How does a binder get a grip on a surface where oily side chains, charged groups and bare backbone lie side by side? That was the problem at this site on an auto-transporter adhesin head GIN domain-containing protein from Lacinutrix. Nonpolar side chains need covering, yet any polar group covered along with them needs a partner to replace the water it loses.

The target, possibly a single domain of that protein, was: MLKQSAYRDSVKQNINLIKMMDSVQMNVLKSNQVMSVFSKSKTVRIEIYDGGQLDGDRITLKANDKTLLTNFETKAEPKVVNLELNAKKTALVLTANNVGTMSTNTAVIEIFVDGQKIRALTNLKTNESTQVDLYLK

The starting nanobody was: QVQLVESGGGLVQAGGSLRLSCAASGSISSSIFMGWYRQAPGKQRELVAYIFSNGIIDYADSVKGRFTISRDNAKNTVYLQMNSLKPEDTAVYYCRHIVQESGDLYDYWGQGTQVTVSS

Numbering runs sequentially along each chain, with no antibody scheme. Nothing here was measured: a computer model predicted the structures and judged their interfaces to estimate each change in binding.

On the target, strands presented nonpolar M26, V28, V108 and L121, aromatic Y49, and charged E110, K117 and R119, while D50, G51 and G52 formed a loop. Each trial altered the baseline, meaning the best design up to that point.

## Trial 1: Position 53

S53→F was strongly disfavored by the calculation. In the baseline, this CDR2 serine hydrogen-bonded to the backbone of target G51. The variant could not be placed reliably on the target, so its contacts were unknown. Phenylalanine has no hydroxyl, and its ring may have been too large to sit so near the backbone.

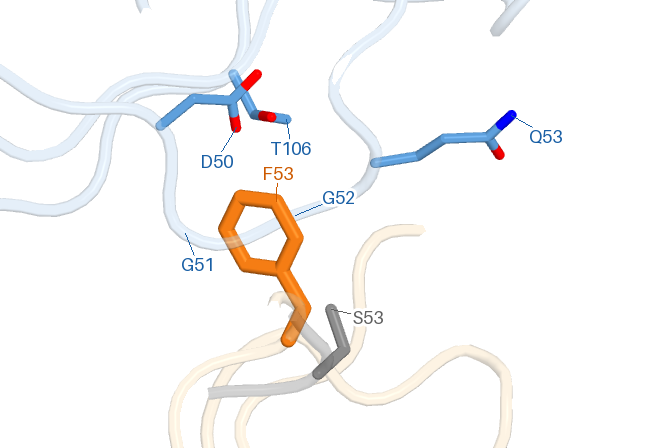
S53→F is overlaid on the baseline pose near target G51, G52 and T106, with the old side chain gray, the new one orange and target residues blue. The close-ups each come from a single predicted structure, whose polar contacts are dashed; the text counts only contacts that most of the models share.

## Trial 2: Positions 53, 98 and 103

S53→N/I98→F/G103→Q ranked far lower. In CDR3, F98 added target M26 to the isoleucine's contacts with V28 and L121. Q103 hydrogen-bonded to target K125, replacing the glycine's backbone bond to N123, and binder S102 gained a bond to target S103. In CDR2, N53 rested against target G52 without the serine's bond to G51, and neighboring N54 lost its backbone-to-backbone bond to G51. The new contacts apparently did not repay these losses, though no single change could be blamed.

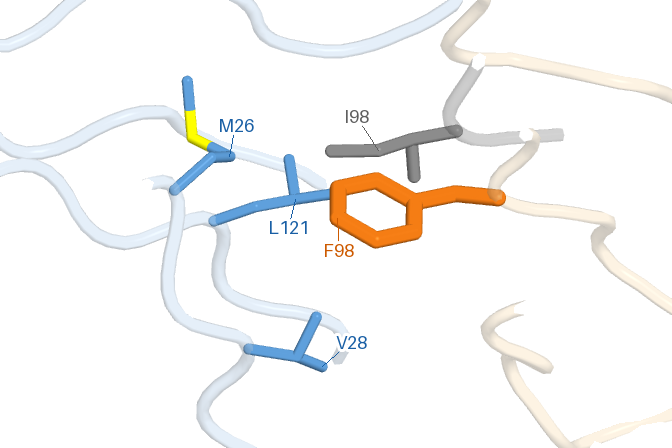
I98→F is shown with target M26, V28 and L121.

## Trial 3: Positions 32, 53 and 54

I32→S/S53→T/N54→L was predicted to destabilize the complex severely, and no dependable pose emerged. I32, in CDR1, had lain against target T106 and L121, while S53 and N54 had bonded to the backbone of the target's D50–G52 loop. Serine offers less nonpolar surface, threonine adds a branch, and leucine's side chain cannot hydrogen-bond. Any of these could have contributed.

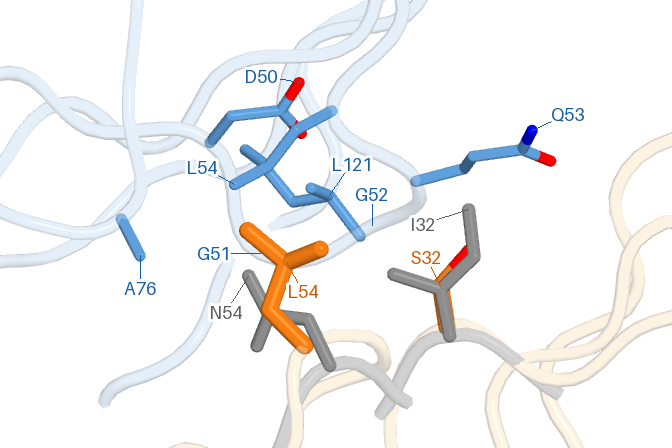
N54→L and I32→S are overlaid on the baseline pose near target D50, G51, G52 and L121.

## Trial 4: Positions 33, 52 and 98

F33→V/F52→K/I98→L was far inferior by the score, leaving the binder's placement uncertain. F33 had touched target M26, and I98 had covered V28 and L121. F52, in CDR2, had nestled among target M26, Y49, G51 and V108. Putting a charge in that largely nonpolar spot looked costly, but its effect could not be separated from the other changes.

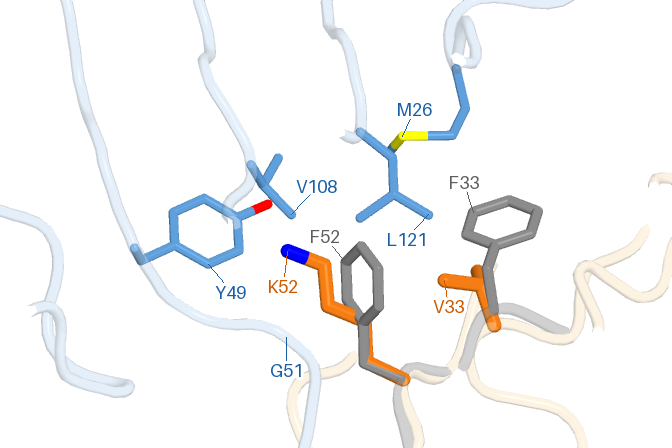
F52→K and F33→V are overlaid on the baseline pose near target M26, Y49 and V108.

## Trial 5: Position 50

Y50→Q ranked far below the baseline. The CDR2 tyrosine had leaned against target R119, and with glutamine the model found no convincing arrangement. Arginine is charged, but its carbon chain and flat tip can also lie against nonpolar groups. A flexible, polar glutamine may have offered a poor surface for that.

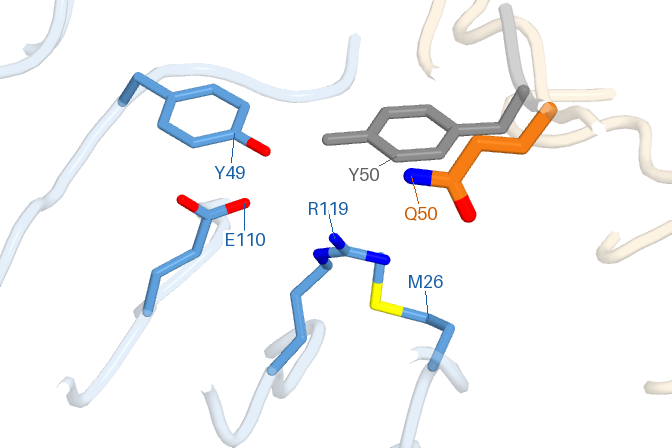
Y50→Q is shown with target M26, Y49, E110 and R119.

## Trial 6: Position 56

I56→R was predicted to be harmful. The CDR2 isoleucine had touched target Y49 and A76. Arginine stayed against Y49 and even hydrogen-bonded to it, but gave up A76, while binder N54 lost backbone bonds to target G51 and G52. The likely lesson was that a new hydrogen bond can cost more than it earns if it unsettles its neighbors.

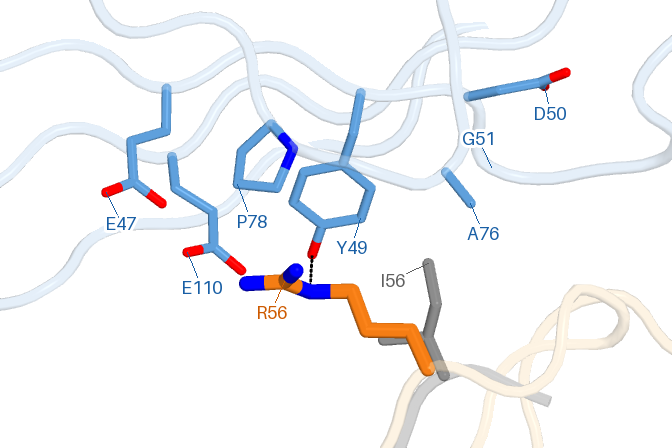
I56→R is shown with target Y49, D50, G51 and A76.

## Trial 7: Positions 50, 53 and 56

The calculation heavily disfavored Y50→R/S53→F/I56→V and produced no trustworthy pose. These changes put a positive charge where tyrosine had met target R119, removed the hydroxyl that bonded to G51, and shortened the side chain against Y49 and A76. Since S53→F alone had been very damaging, the result said little about the other two.

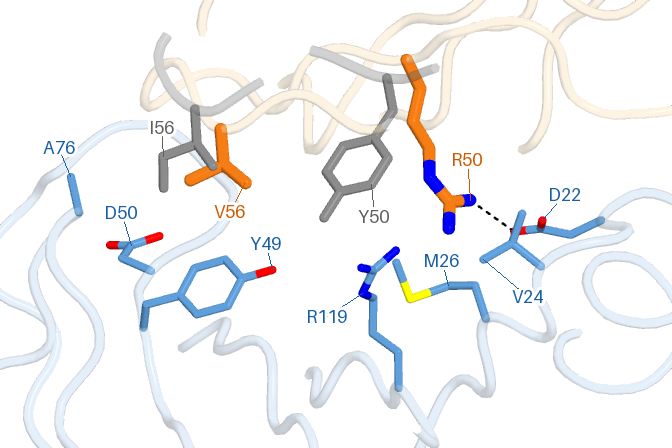
Y50→R and I56→V are shown with target M26, Y49, A76 and R119.

## Trial 8: Position 105

L105→N was predicted to destabilize the complex greatly. This CDR3 leucine had rested on target V28, L121 and N123, whereas the variant had no reliable pose. Asparagine is close to leucine in size and shape, so the probable trouble was a polar amide facing nonpolar V28 and L121.

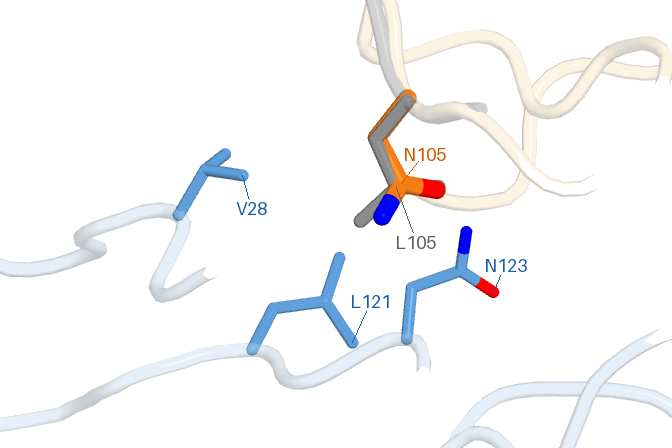
L105→N is overlaid on the baseline pose near target V28, L121 and N123.

## Trial 9: Positions 50, 98 and 105

Y50→W/I98→L/L105→S ranked much lower, with no clear docking arrangement. Tryptophan enlarged the ring that had met target R119, and the CDR3 changes reshaped the cover over V28 and L121. A polar residue at 105 was a suspect, given the asparagine result, but none of these changes was tested alone.

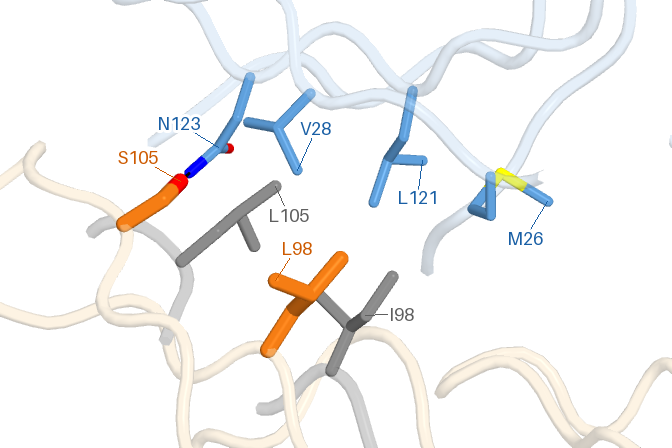
L105→S and I98→L are shown with target M26, V28, L121 and N123.

## Trial 10: Position 58

D58→N was predicted to be very harmful. The CDR2 aspartate had formed a salt bridge with target K117, while the neutral asparagine only grazed R119. Further along the loop, binder F52 lost contact with target Y49, and S53 and N54 each lost a bond to G51. With size almost unchanged, this suggested that the charge helped hold all of CDR2 in position.

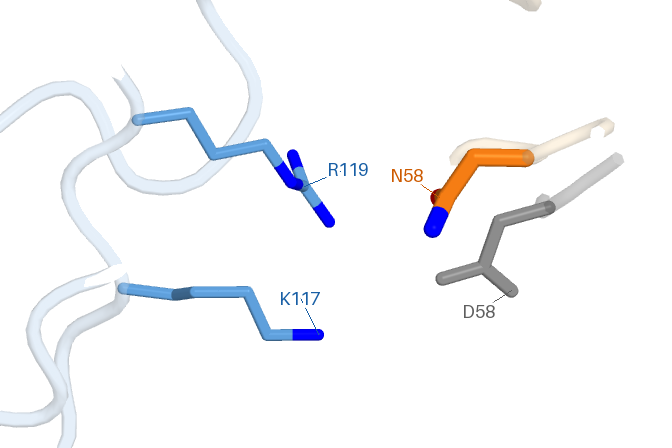
D58→N is shown with target K117 and R119.

## Trial 11: Position 50

Y50→L was predicted to stabilize the complex, and it became the new baseline. Leucine lay against target R119, as tyrosine had. Binder D58 also came near target E110, an unpromising meeting of like charges, so the contacts did not explain the gain. Set beside the glutamine result, it hinted that position 50 wanted nonpolar surface and had no need of the hydroxyl.

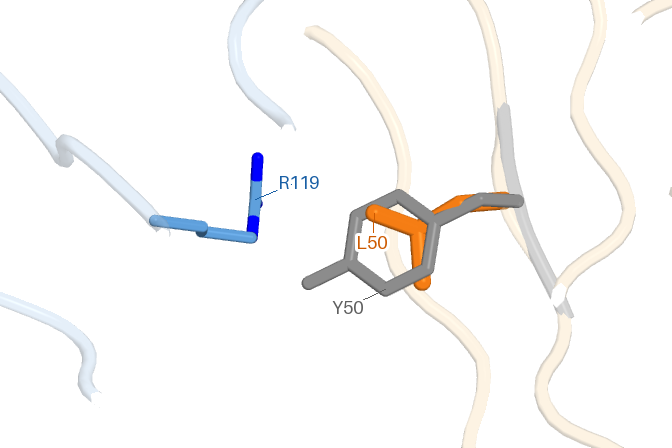
Y50→L is shown beside target R119, with the old binder laid onto the new pose.

## Trial 12: Positions 33, 50 and 103

F33→V/L50→T/G103→R proved far inferior by the score, and its pose was unresolved. Smaller side chains replaced those against target M26 and R119. Arginine replaced the glycine whose backbone had bonded to target N123, bringing bulk and positive charge near K125. Lost packing, repulsion and reduced loop freedom were all possible causes.

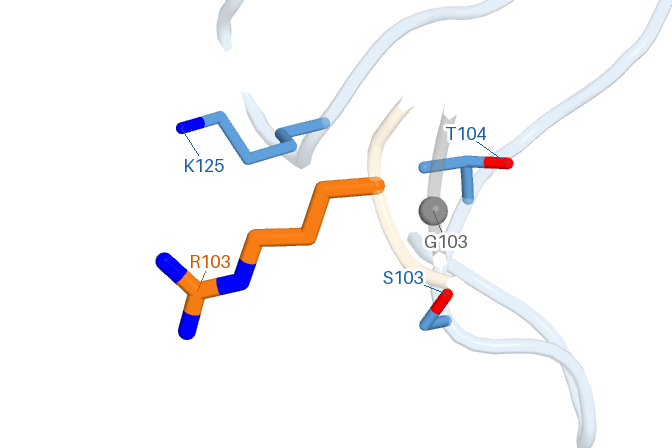
G103→R is shown with target S103, T104 and K125.

## Trial 13: Position 54

N54→H ranked lower than the baseline. There, the asparagine had bonded to the backbone of target D50 and G51. Histidine kept the D50 bond but lost the G51 bonds, meeting Y49 and A76 instead. Binder I32 and F52 also lost contact with G51, and I32 with T106. The compact amide seemed to fit this glycine-rich loop better than a ring.

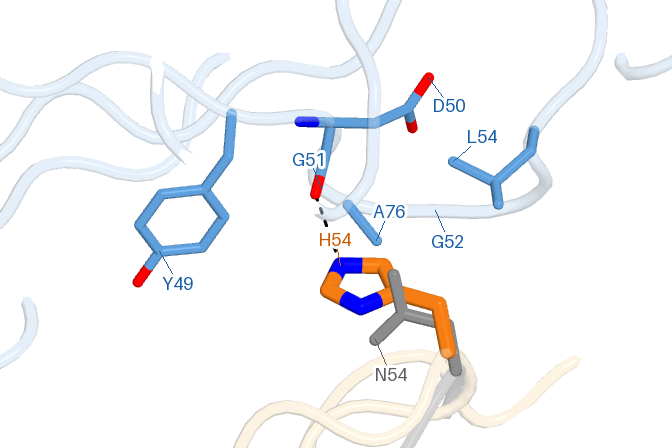
N54→H is shown with target Y49, D50, G51 and A76.

## Trial 14: Positions 50, 104 and 108

L50→F/D104→E/Y108→H was favored by the calculation, and all three changes were carried forward. F50 kept the contact with target R119 and also reached M26. In CDR3, E104 brushed target N123 and K125, where aspartate had only brushed N123, and binder position 108 made no lasting contact before or after. Binder Y37 lost its contact with target V24. The wider nonpolar reach of F50 was a plausible explanation, but no variant isolated it.

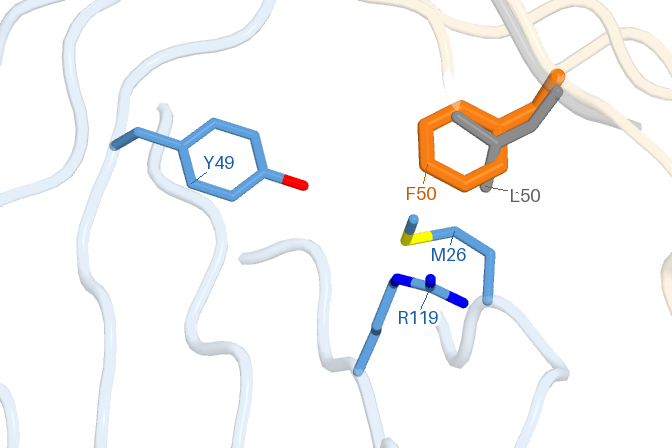
L50→F is shown with target M26, Y49 and R119.

## Trial 15: Position 32

I32→V was inferior by the score. Isoleucine had sat against target G52, T106 and L121, whereas valine only skimmed G51, G52 and L121. Both side chains are nonpolar and branched, so the missing carbon probably mattered for reach.

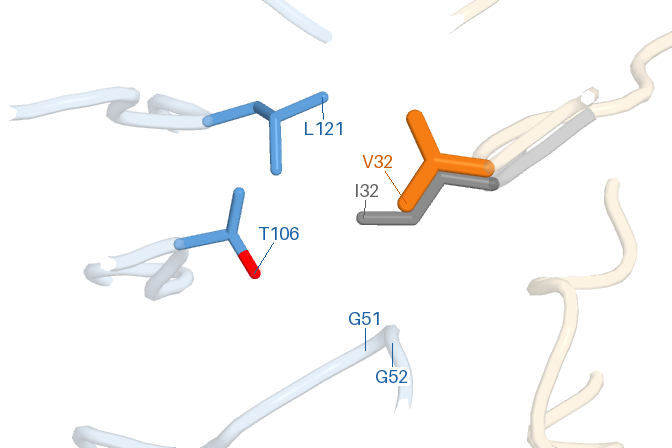
I32→V is shown with target G51, G52, T106 and L121.

## Trial 16: Position 105

L105→R was strongly disfavored, and the model could not settle on a pose. The leucine had covered target L121 and N123. Arginine has a carbon chain but ends in a charge, and it presumably shared the difficulty of asparagine: a water-loving group on a largely nonpolar patch.

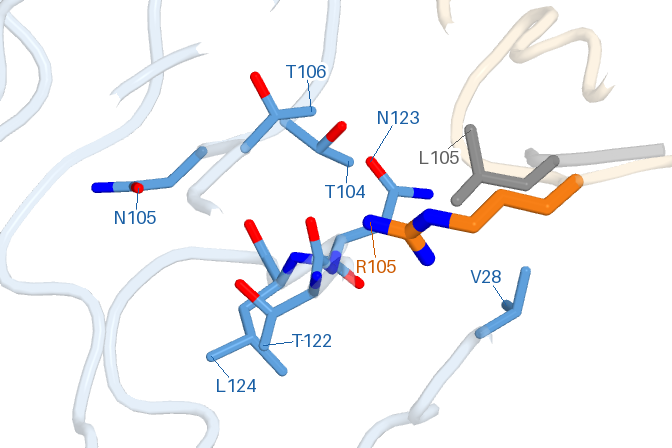
L105→R is overlaid on the baseline pose near target V28, T106 and N123.

## What the predictions favored

The best design was that of trial 14, carrying Y50→F/D104→E/Y108→H relative to the start. It ranked above the starting nanobody and had a confidently predicted interface.

Its sequence was: QVQLVESGGGLVQAGGSLRLSCAASGSISSSIFMGWYRQAPGKQRELVAFIFSNGIIDYADSVKGRFTISRDNAKNTVYLQMNSLKPEDTAVYYCRHIVQESGELYDHWGQGTQVTVSS

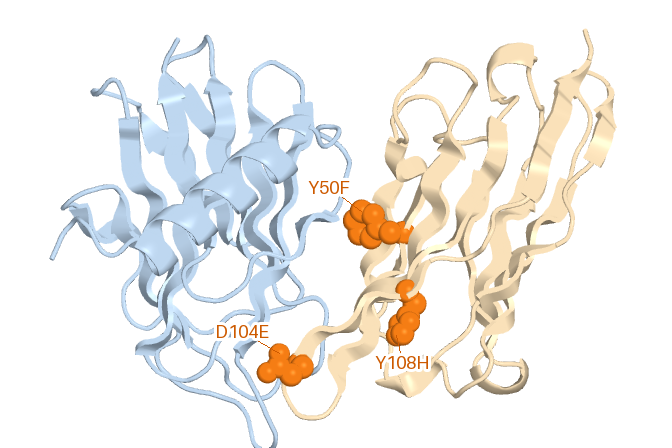
The whole final complex is shown with the target pale blue, the binder pale orange and the side chains that differ from the start as orange spheres.

The predictions favored nonpolar cover over the target's strands. That meant full-length isoleucine at binder position 32, leucine at 105, and leucine or phenylalanine at 50 against target R119, with phenylalanine also reaching M26. Binder F33, F52 and I98 completed the cover over target M26, V108, V28 and L121, although they were only ever changed in combination.

Around that core, the predictions favored precise polar partners: small S53 and N54 for the backbone of the target's D50–G52 loop, supported by nonpolar I56, and a negative charge at 58 for target K117 and R119. Binder R96, Q100 and G103 also hydrogen-bonded to target M26, T104 and N123, respectively, but their separate worth was untested.

The changes to avoid, by these calculations, were rings at 53 or 54, a shorter side chain at 32, neutralizing D58, and polar or charged replacements at 50, 56 or 105. Above all, new contacts did not appear to pay when they came at the expense of the hydrogen bonds to the target's glycine-rich loop.